# Fitting a minibinder to a response regulator

How does a protein cover a greasy patch that has charges along its edges? The target, a response regulator from Pseudomonadota, poses this problem at a site where a helix rich in valine, leucine and isoleucine lies beside a loop bearing proline and phenylalanine, with several acidic residues and a lysine nearby.

Target sequence: MSNRPVVLVVEDDVLVRVVTTEILEENGYAPLVASSADEGLVTLVNRPEVEVVVTDVILPGTLDGLGFVSEIRKRWPHKAVVVTSGRAPEMAAANAPNTVFLQKPFDQKALVAALSQAQTV

Starting minibinder, 89 residues: MSFKELLREFLREEGVAGGYEYIEYMEDGKFSRRIKRKLREAFREIIRKFLERIEEEKDPEKRRAYRRKRELLKALLSNEEFREFFEEE

Backbone model:
Amino acid sequence: MSNRPVVLVVEDDVLVRVVTTEILEENGYAPLVASSADEGLVTLVNRPEVEVVVTDVILPGTLDGLGFVSEIRKRWPHKAVVVTSGRAPEMAAANAPNTVFLQKPFDQKALVAALSQAQTV
Amino acid sequence: MSFKELLREFLREEGVAGGYEYIEYMEDGKFSRRIKRKLREAFREIIRKFLERIEEEKDPEKRRAYRRKRELLKALLSNEEFREFFEEE
Repeated sequence: MSNRPVVLVVEDDVLVRVVTTEILEENGYAPLVASSADEGLVTLVNRPEVEVVVTDVILPGTLDGLGFVSEIRKRWPHKAVVVTSGRAPEMAAANAPNTVFLQKPFDQKALVAALSQAQTV
Repeated sequence: MSFKELLREFLREEGVAGGYEYIEYMEDGKFSRRIKRKLREAFREIIRKFLERIEEEKDPEKRRAYRRKRELLKALLSNEEFREFFEEE
């Protein structure tokens, strides 16, 4: 059965979202998109097949990216998370198991490597 | 201002500043032809939505607030490199 792993991309910047989703498509993943943490949580509830979440640490809305990651770790500890940020120091909280930091800007090689790393505990 | 500087500043004014850093990757061969095409489509859509927004806006105060963005876009569209950057191969 040829099922592509489902990856949820949580990113409010349309250009970053396009890059991320198109890299995922080219590398055998099935992307889903959300533009806020709140939308991302709804998607995770409705789409349990999501294996990996790729999320910006800085997100608009009532729940920021660190809060979003914390919620994912609490409710879905088995799902992998790639946290993207323009600043490395913001990622201290992302050193948990199944969680990998990816600094922006990133290319195809970097994103694919981060996905593999996050899924390899 | 160079073409890339104009594009970066316009994208900053549109609230998509994080994406402008990928301009270098488009030239360095780090992205496939498909990814480059999708990025160009996204840039065009940002421009189209901005033009629609300023044309539909009737509030004089809001139209005045758009002046900086309009000036940036005008400079960008007048730049000779604009066609080269957005044309598909």

All structures and outcomes here are predictions from a structural model, plausible but untested by experiment. Each mutant is made from, and compared with, the current lead, meaning the best design so far. Replacements always refer to the binder.

## 1. Y25R

What happens when Y25R puts arginine in the binder's second helix? Predicted binding is weaker. Tyr25 lies against target Pro105, Phe106 and Asp107 and hydrogen-bonds to the Pro105 backbone. Arginine trades all this for a salt bridge to Asp107, and binder Tyr22 loses its hydrogen bond to the Phe106 backbone. The new charge pair apparently cannot cover these losses.

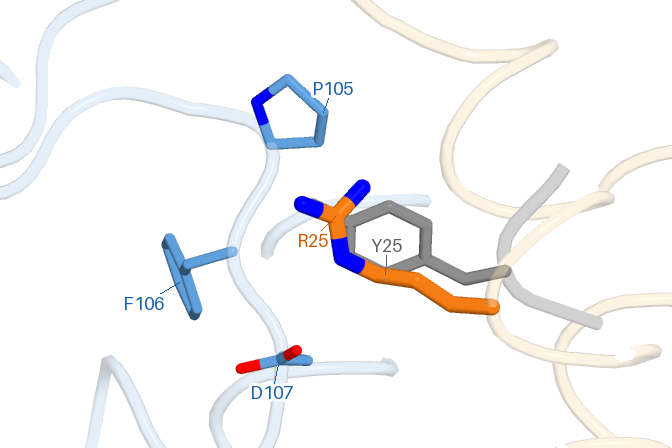
Y25R beside target Pro105, Phe106 and Asp107, with the old side chain in gray, the new in orange and target residues in blue. Dashes in these pictures mark polar contacts in a single prediction; only those that persist from model to model count as bonds in the text.

## 2. Y25A

How does alanine fare at the same position, in Y25A? The prediction is about level, so the starting design remains the lead. Ala25 has no lasting target contact, but packing shifts elsewhere: among other changes, binder Tyr22 reaches target Val16 and binder Phe43 leaves target Leu15. The ring seems dispensable, which suggests that arginine brings a cost of its own.

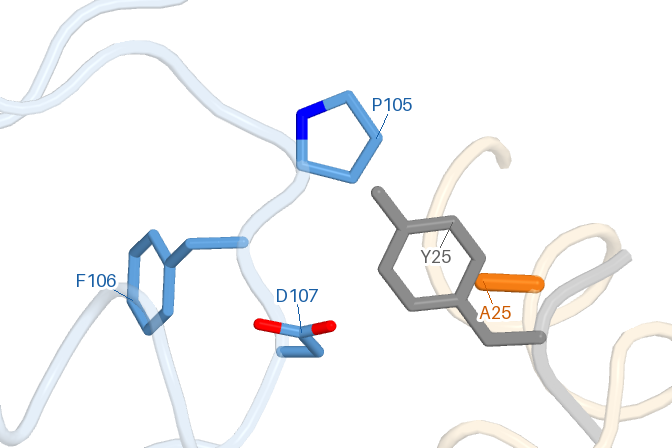
Y25A with target Pro105, Phe106 and Asp107.

## 3. V16I

Does V16I, which adds a carbon in the loop after the binder's first helix, make a difference? Predicted binding is essentially unchanged, and the replacement is not kept. The binder's valine touches target Leu15, while isoleucine also reaches target Val14, without evident benefit.

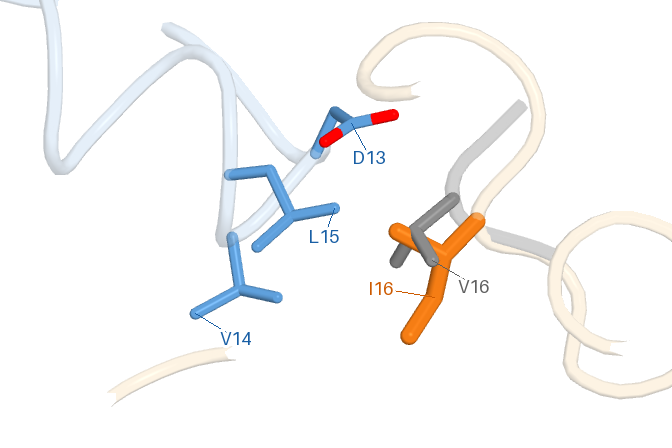
V16I near target Asp13, Val14 and Leu15.

## 4. F43L

What about F43L, an aromatic-to-aliphatic replacement in the third helix? It is expected to help, and this mutant becomes the current lead. Either side chain rests on target Leu15. Nearby, binder Leu39 now meets Leu15 too and binder Tyr22 reaches target Val16, though binder Phe31 leaves target Asp107. The smaller leucine may let its neighbours settle against the target helix.

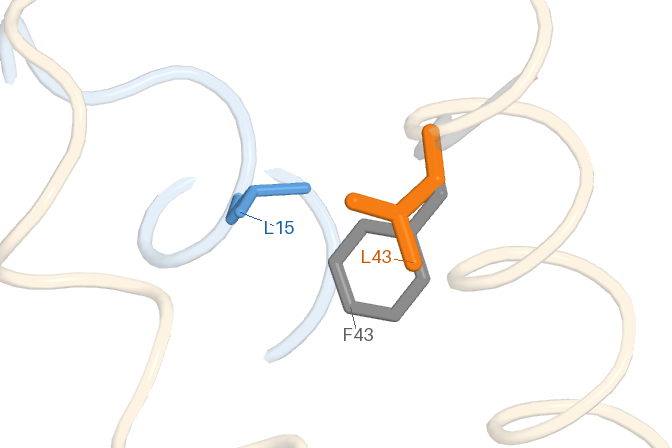
F43L against target Leu15.

## 5. V16M

Back in the loop, what does V16M do? The mutant comes out ahead in the prediction and takes over as the lead. Binder Val16 only grazes target Asp13, Val14 and Leu15 at this stage, whereas methionine lies against Asp13 and Val14. Its long, unbranched chain plausibly fits where valine falls short. The gain comes despite losses elsewhere, including the backbone hydrogen bond from binder Gly18 to Asp13.

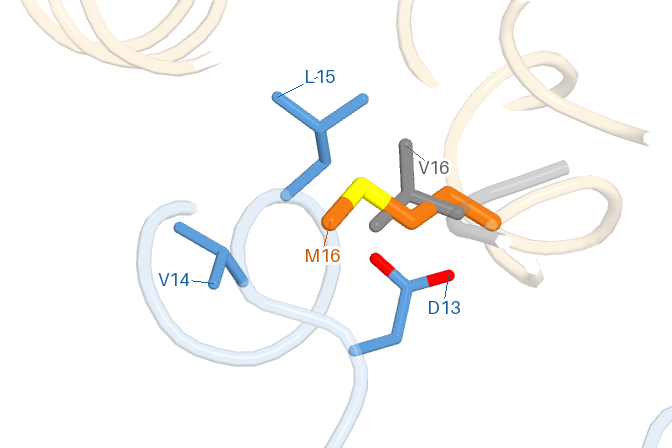
V16M alongside target Asp13, Val14 and Leu15.

## 6. F31M

How does F31M fare in the loop between the second and third helices? It is expected to hurt. In the current lead, Phe31 touches target Val19 and Asp107, and methionine keeps only Val19. Binder Ile35 gains contact with Val19, but binder Tyr22 loses its packing against target Phe106. A flat, rigid ring may span this space better than a flexible chain.

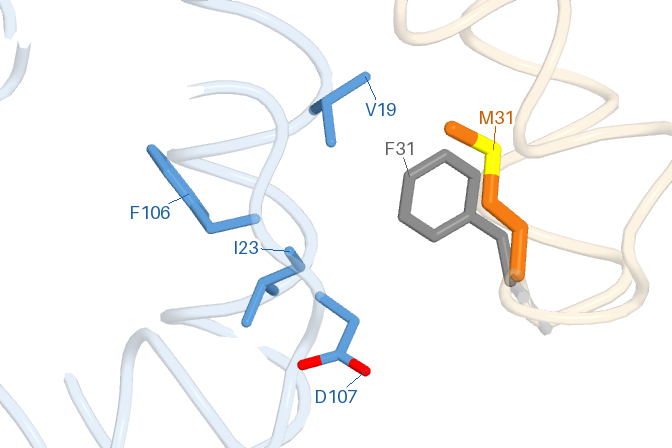
F31M among target Val19, Ile23, Phe106 and Asp107.

## 7. A17P and F31N

What if A17P, early in the second helix, is paired with F31N in the loop? Predicted binding is far weaker. Binder residue 17 only brushes target Asp13 either way, while Asn31 gives up the ring's contacts with target Val19 and Asp107. Binder Gly18 regains its hydrogen bond to Asp13. The lost packing is a likely cause, though this pair alone cannot separate the two replacements.

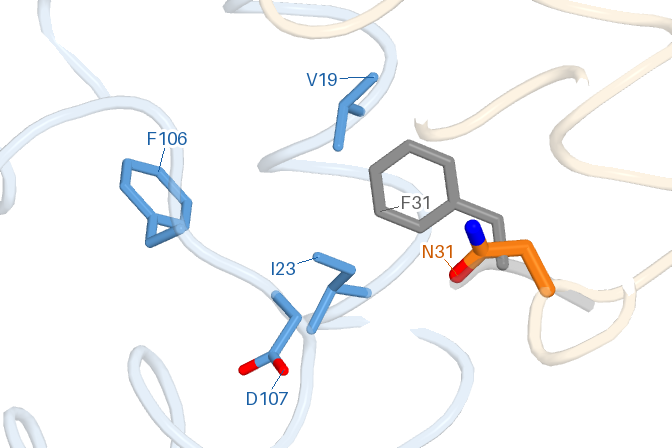
F31N with target Val19, Ile23, Phe106 and Asp107.

## 8. I35R

How does the third helix take a positive charge from I35R? This mutant falls far behind in the prediction. Ile35 nestles against target Glu22, Ile23 and Glu26. Arginine keeps Ile23, forms a salt bridge with Glu26 and hydrogen-bonds to target Gln108, while binder Tyr22 stops packing against target Phe106. Exposed polar links probably repay little of the lost fit, since water competes for the same groups.

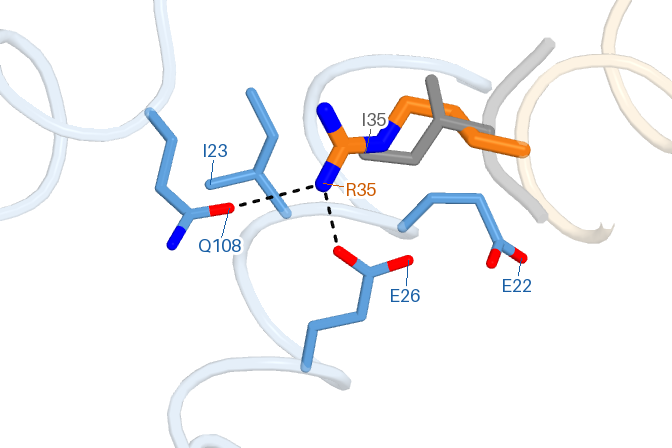
I35R amid target Glu22, Ile23, Glu26 and Gln108.

## 9. I46V

What follows when I46V trims a carbon farther along the third helix? Predicted binding is stronger, and the replacement is carried forward. Ile46 rests on target Leu15, whereas valine merely skims target Val14 and Leu15. The contacts do not explain the gain.

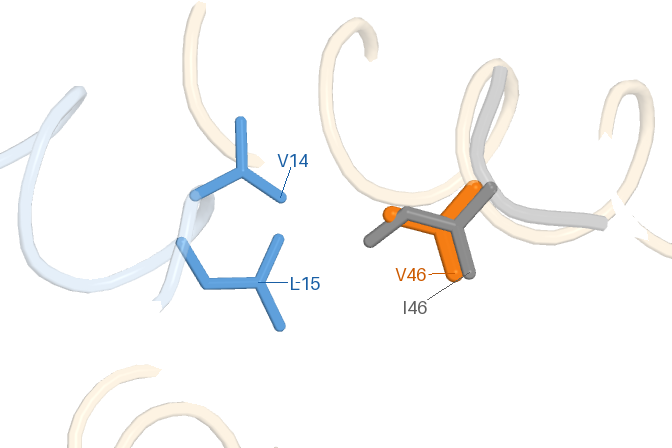
I46V near target Val14 and Leu15.

## 10. F31N

What does F31N do by itself? It is expected to hurt greatly. The ring's packing against target Val19 and Asp107 gives way to glancing contact with target Asp107 and Gln108, and a new salt bridge from binder Arg34 to target Glu26 does not compensate. Asparagine thus causes a large loss without proline at binder position 17, probably because it is too small and polar to cover Val19.

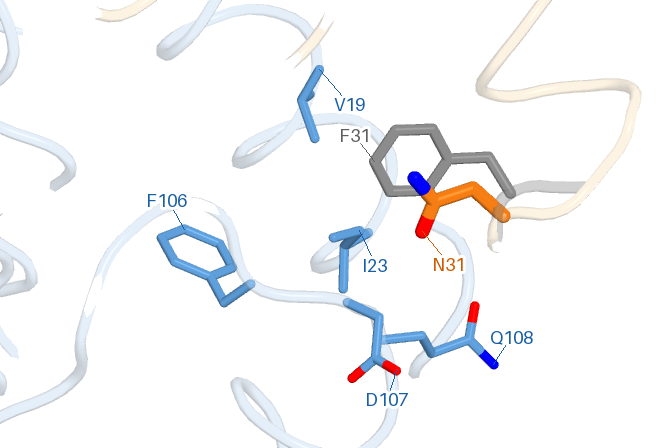
F31N with target Val19, Ile23, Phe106, Asp107 and Gln108.

## 11. A17K and E21V

Together, A17K and E21V make the second helix more positive, but to what effect? The pair comes out behind in the prediction. Lys17, like alanine, hardly meets target Asp13, and Val21, like glutamate, touches target Pro105. However, binder Tyr25 loses its hydrogen bond to Pro105 and binder Phe31 leaves target Asp107. Either replacement could be unsettling the fit along that target loop.

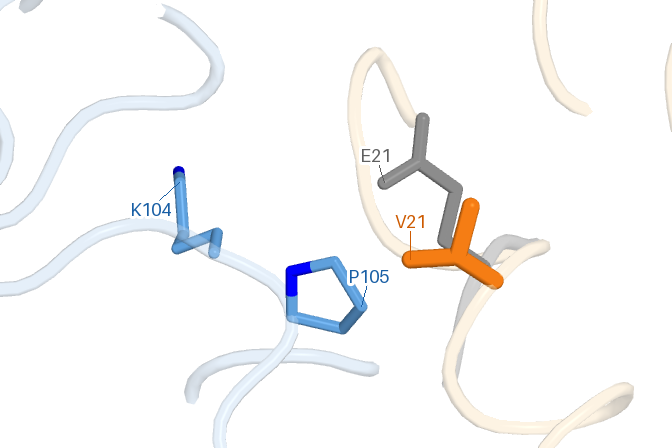
E21V beside target Lys104 and Pro105.

## 12. L39A

What is the effect of shortening a third-helix side chain with L39A? Predicted binding becomes much weaker. Leu39 spans target Leu15 and Val19, while alanine scarcely reaches them or target Val18. Although binder Ile23 picks up contact with Leu15, the replacement probably leaves a hollow in the nonpolar centre of the interface.

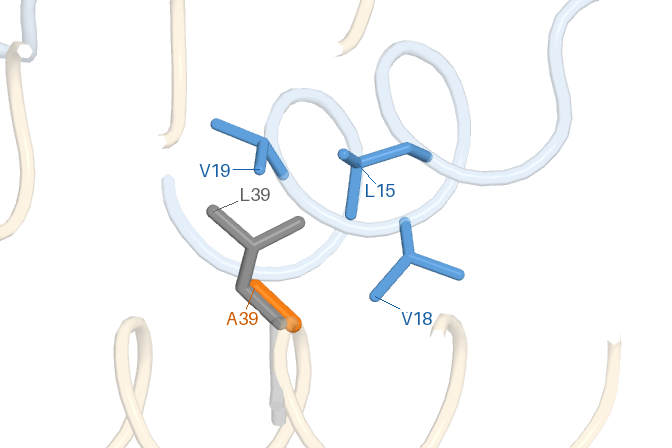
L39A facing target Leu15, Val18 and Val19.

## 13. G18D and E21L

What if G18D and E21L move a negative charge along the second helix? The pair is expected to help, and both enter the current lead. Gly18 has only fleeting contact with target Asp13 and Val16. Aspartate lies against target Lys104 and forms a salt bridge with it, despite the like charge of target Asp56 nearby.

Leu21 keeps the contact with target Pro105, and binder Tyr22 now reaches Lys104. The salt bridge, a greasier partner for proline, or both could account for the gain.

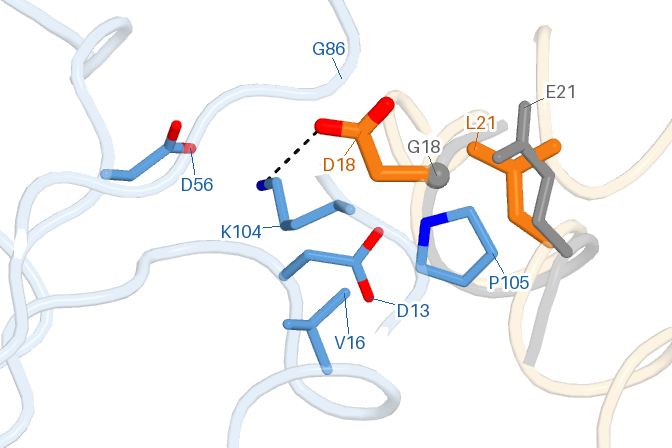
G18D and E21L with target Asp13, Val16, Asp56, Gly86, Lys104 and Pro105.

## 14. L11R and L43E

How do L11R in the first helix and L43E in the third fare together? They come out far behind in the prediction. Both leucines press on target Leu15, but Arg11 makes no sustained target contact and Glu43 only grazes Leu15. Binder Ile35 also leaves target Val19, while binder Arg34 pairs with target Glu25. Charged groups are presumably poor cover for a leucine, though neither replacement is tested alone.

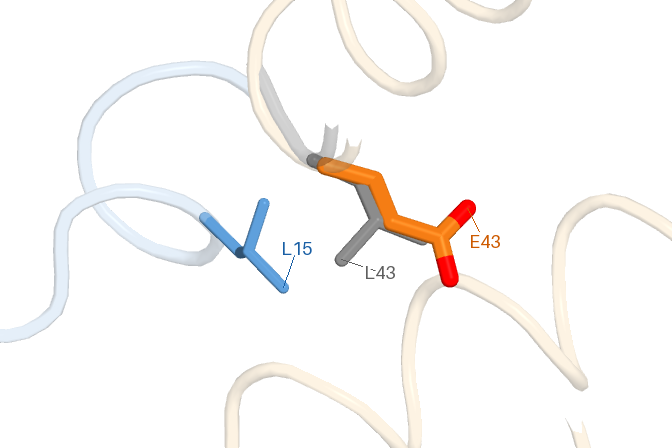
L43E next to target Leu15.

## 15. R63K

Does R63K, in the fourth helix, change anything? Predicted binding stays about the same, and the current lead stands. Neither side chain keeps contact with the target and both are positive, so the interface probably feels little difference.

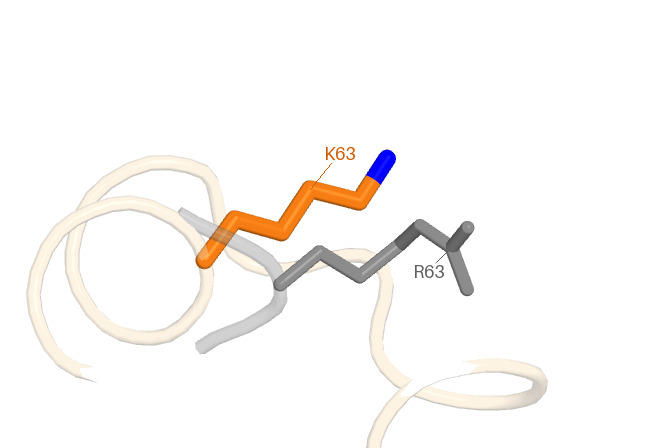
R63K, with no target residue close enough to be drawn.

## 16. Y22Q and R34N

What comes of two amides, Y22Q in the second helix and R34N in the third? The combination is expected to hurt. Gln22 retains tyrosine's hydrogen bond to the target Phe106 backbone and its packing against target Val19 and Pro105, but no longer lies against target Val16, Lys104 or Phe106.

Asn34 exchanges a salt bridge with target Glu22 for hydrogen bonds to Glu22 and Glu26, and binder Ile35 loses Val19. Either the missing ring or the missing charge could be responsible.

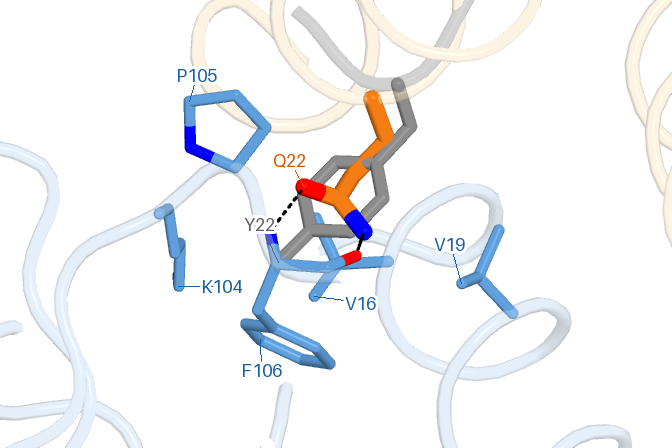
Y22Q among target Val16, Val19, Lys104, Pro105 and Phe106.

## 17. L21V

How does L21V, a swap between nonpolar residues in the second helix, turn out? Valine comes out behind in the prediction. Both residues touch target Pro105, but binder Leu43 loses contact with target Leu15. Valine is shorter and less comfortable in a helix, so it may alter how the binder sits.

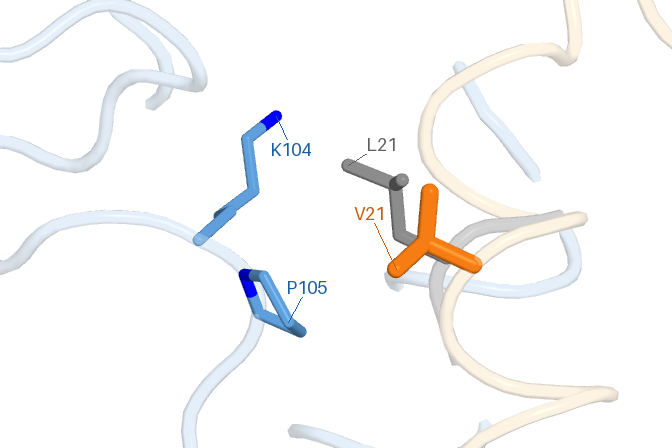
L21V beside target Lys104 and Pro105.

## 18. S32D

What does S32D do in the loop before the third helix? It is expected neither to help nor to hurt, and is not adopted. Serine's hydrogen bond to target Glu26 is replaced by two negative charges lying close together. The contacts do not explain why this is tolerated, though water may screen the repulsion.

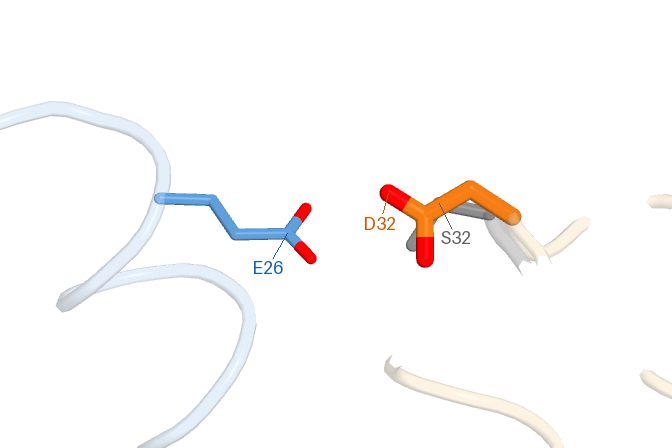
S32D near target Glu26.

## 19. S32L

And if S32L puts leucine there? Predicted binding is weaker. The hydrogen bond to target Glu26 disappears, and leucine only skims target Gln108. Binder Arg34 gains a salt bridge to Glu26, but binder Ile35 loses target Glu22 and Glu26, and binder Leu43 loses target Leu15. Since aspartate gives up the same hydrogen bond at no clear cost, the disturbed packing is the likelier cause.

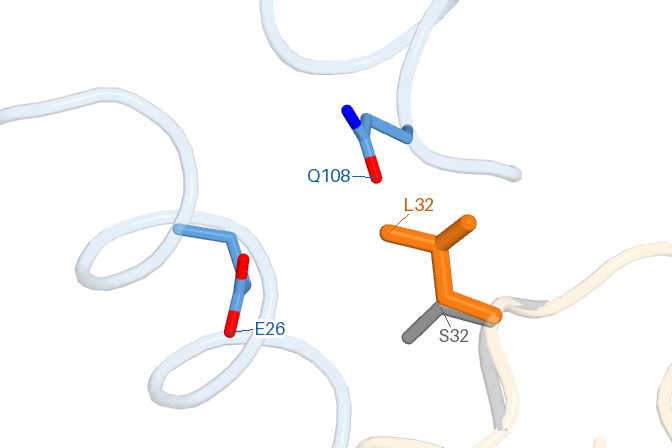
S32L with target Glu26 and Gln108.

## What this target wants from a binder

The best design overall is mutant 13, which carries V16M, G18D, E21L, F43L and I46V. Its predicted binding is far stronger than the starting design's, and its interface is modelled with confidence.

Final sequence: MSFKELLREFLREEGMADGYLYIEYMEDGKFSRRIKRKLREALREVIRKFLERIEEEKDPEKRRAYRRKRELLKALLSNEEFREFFEEE

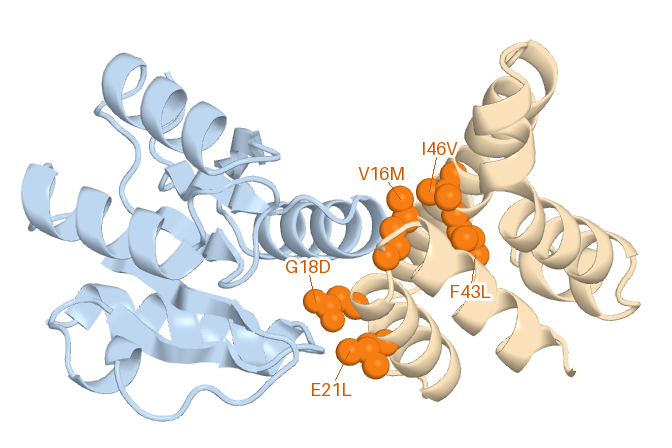
The whole final complex, with the target in pale blue, the binder in pale orange and side chains that differ from the start as orange spheres.

The predictions favor nonpolar cover for target Leu15, Val19 and Ile23, supplied by binder Leu11, Phe31, Ile35, Leu39 and Leu43. Single replacements make the clearest case for an aromatic ring at binder position 31 and bulky aliphatic chains at 35 and 39. Size has to suit the spot: leucine is preferred to phenylalanine at 43 and valine to isoleucine at 46, while the longer methionine is preferred at 16.

Along the target loop from Lys104 to Asp107, the predictions favor binder Asp18 facing the lysine together with Leu21 on the proline. Binder Tyr22 links this loop to the target helix, and binder Arg34 pairs with target Glu22, although their separate contributions are unresolved. Binder Tyr25 can give way to alanine, and Ser32 to aspartate, with little predicted change.

The modelled results argue against shrinking binder Leu39, making position 31 small and polar, charging positions 11 and 43 together, or placing valine at 21 or leucine at 32. They also argue against arginine at 25 or 35, where a new salt bridge to the target's acidic edge comes at the expense of close packing.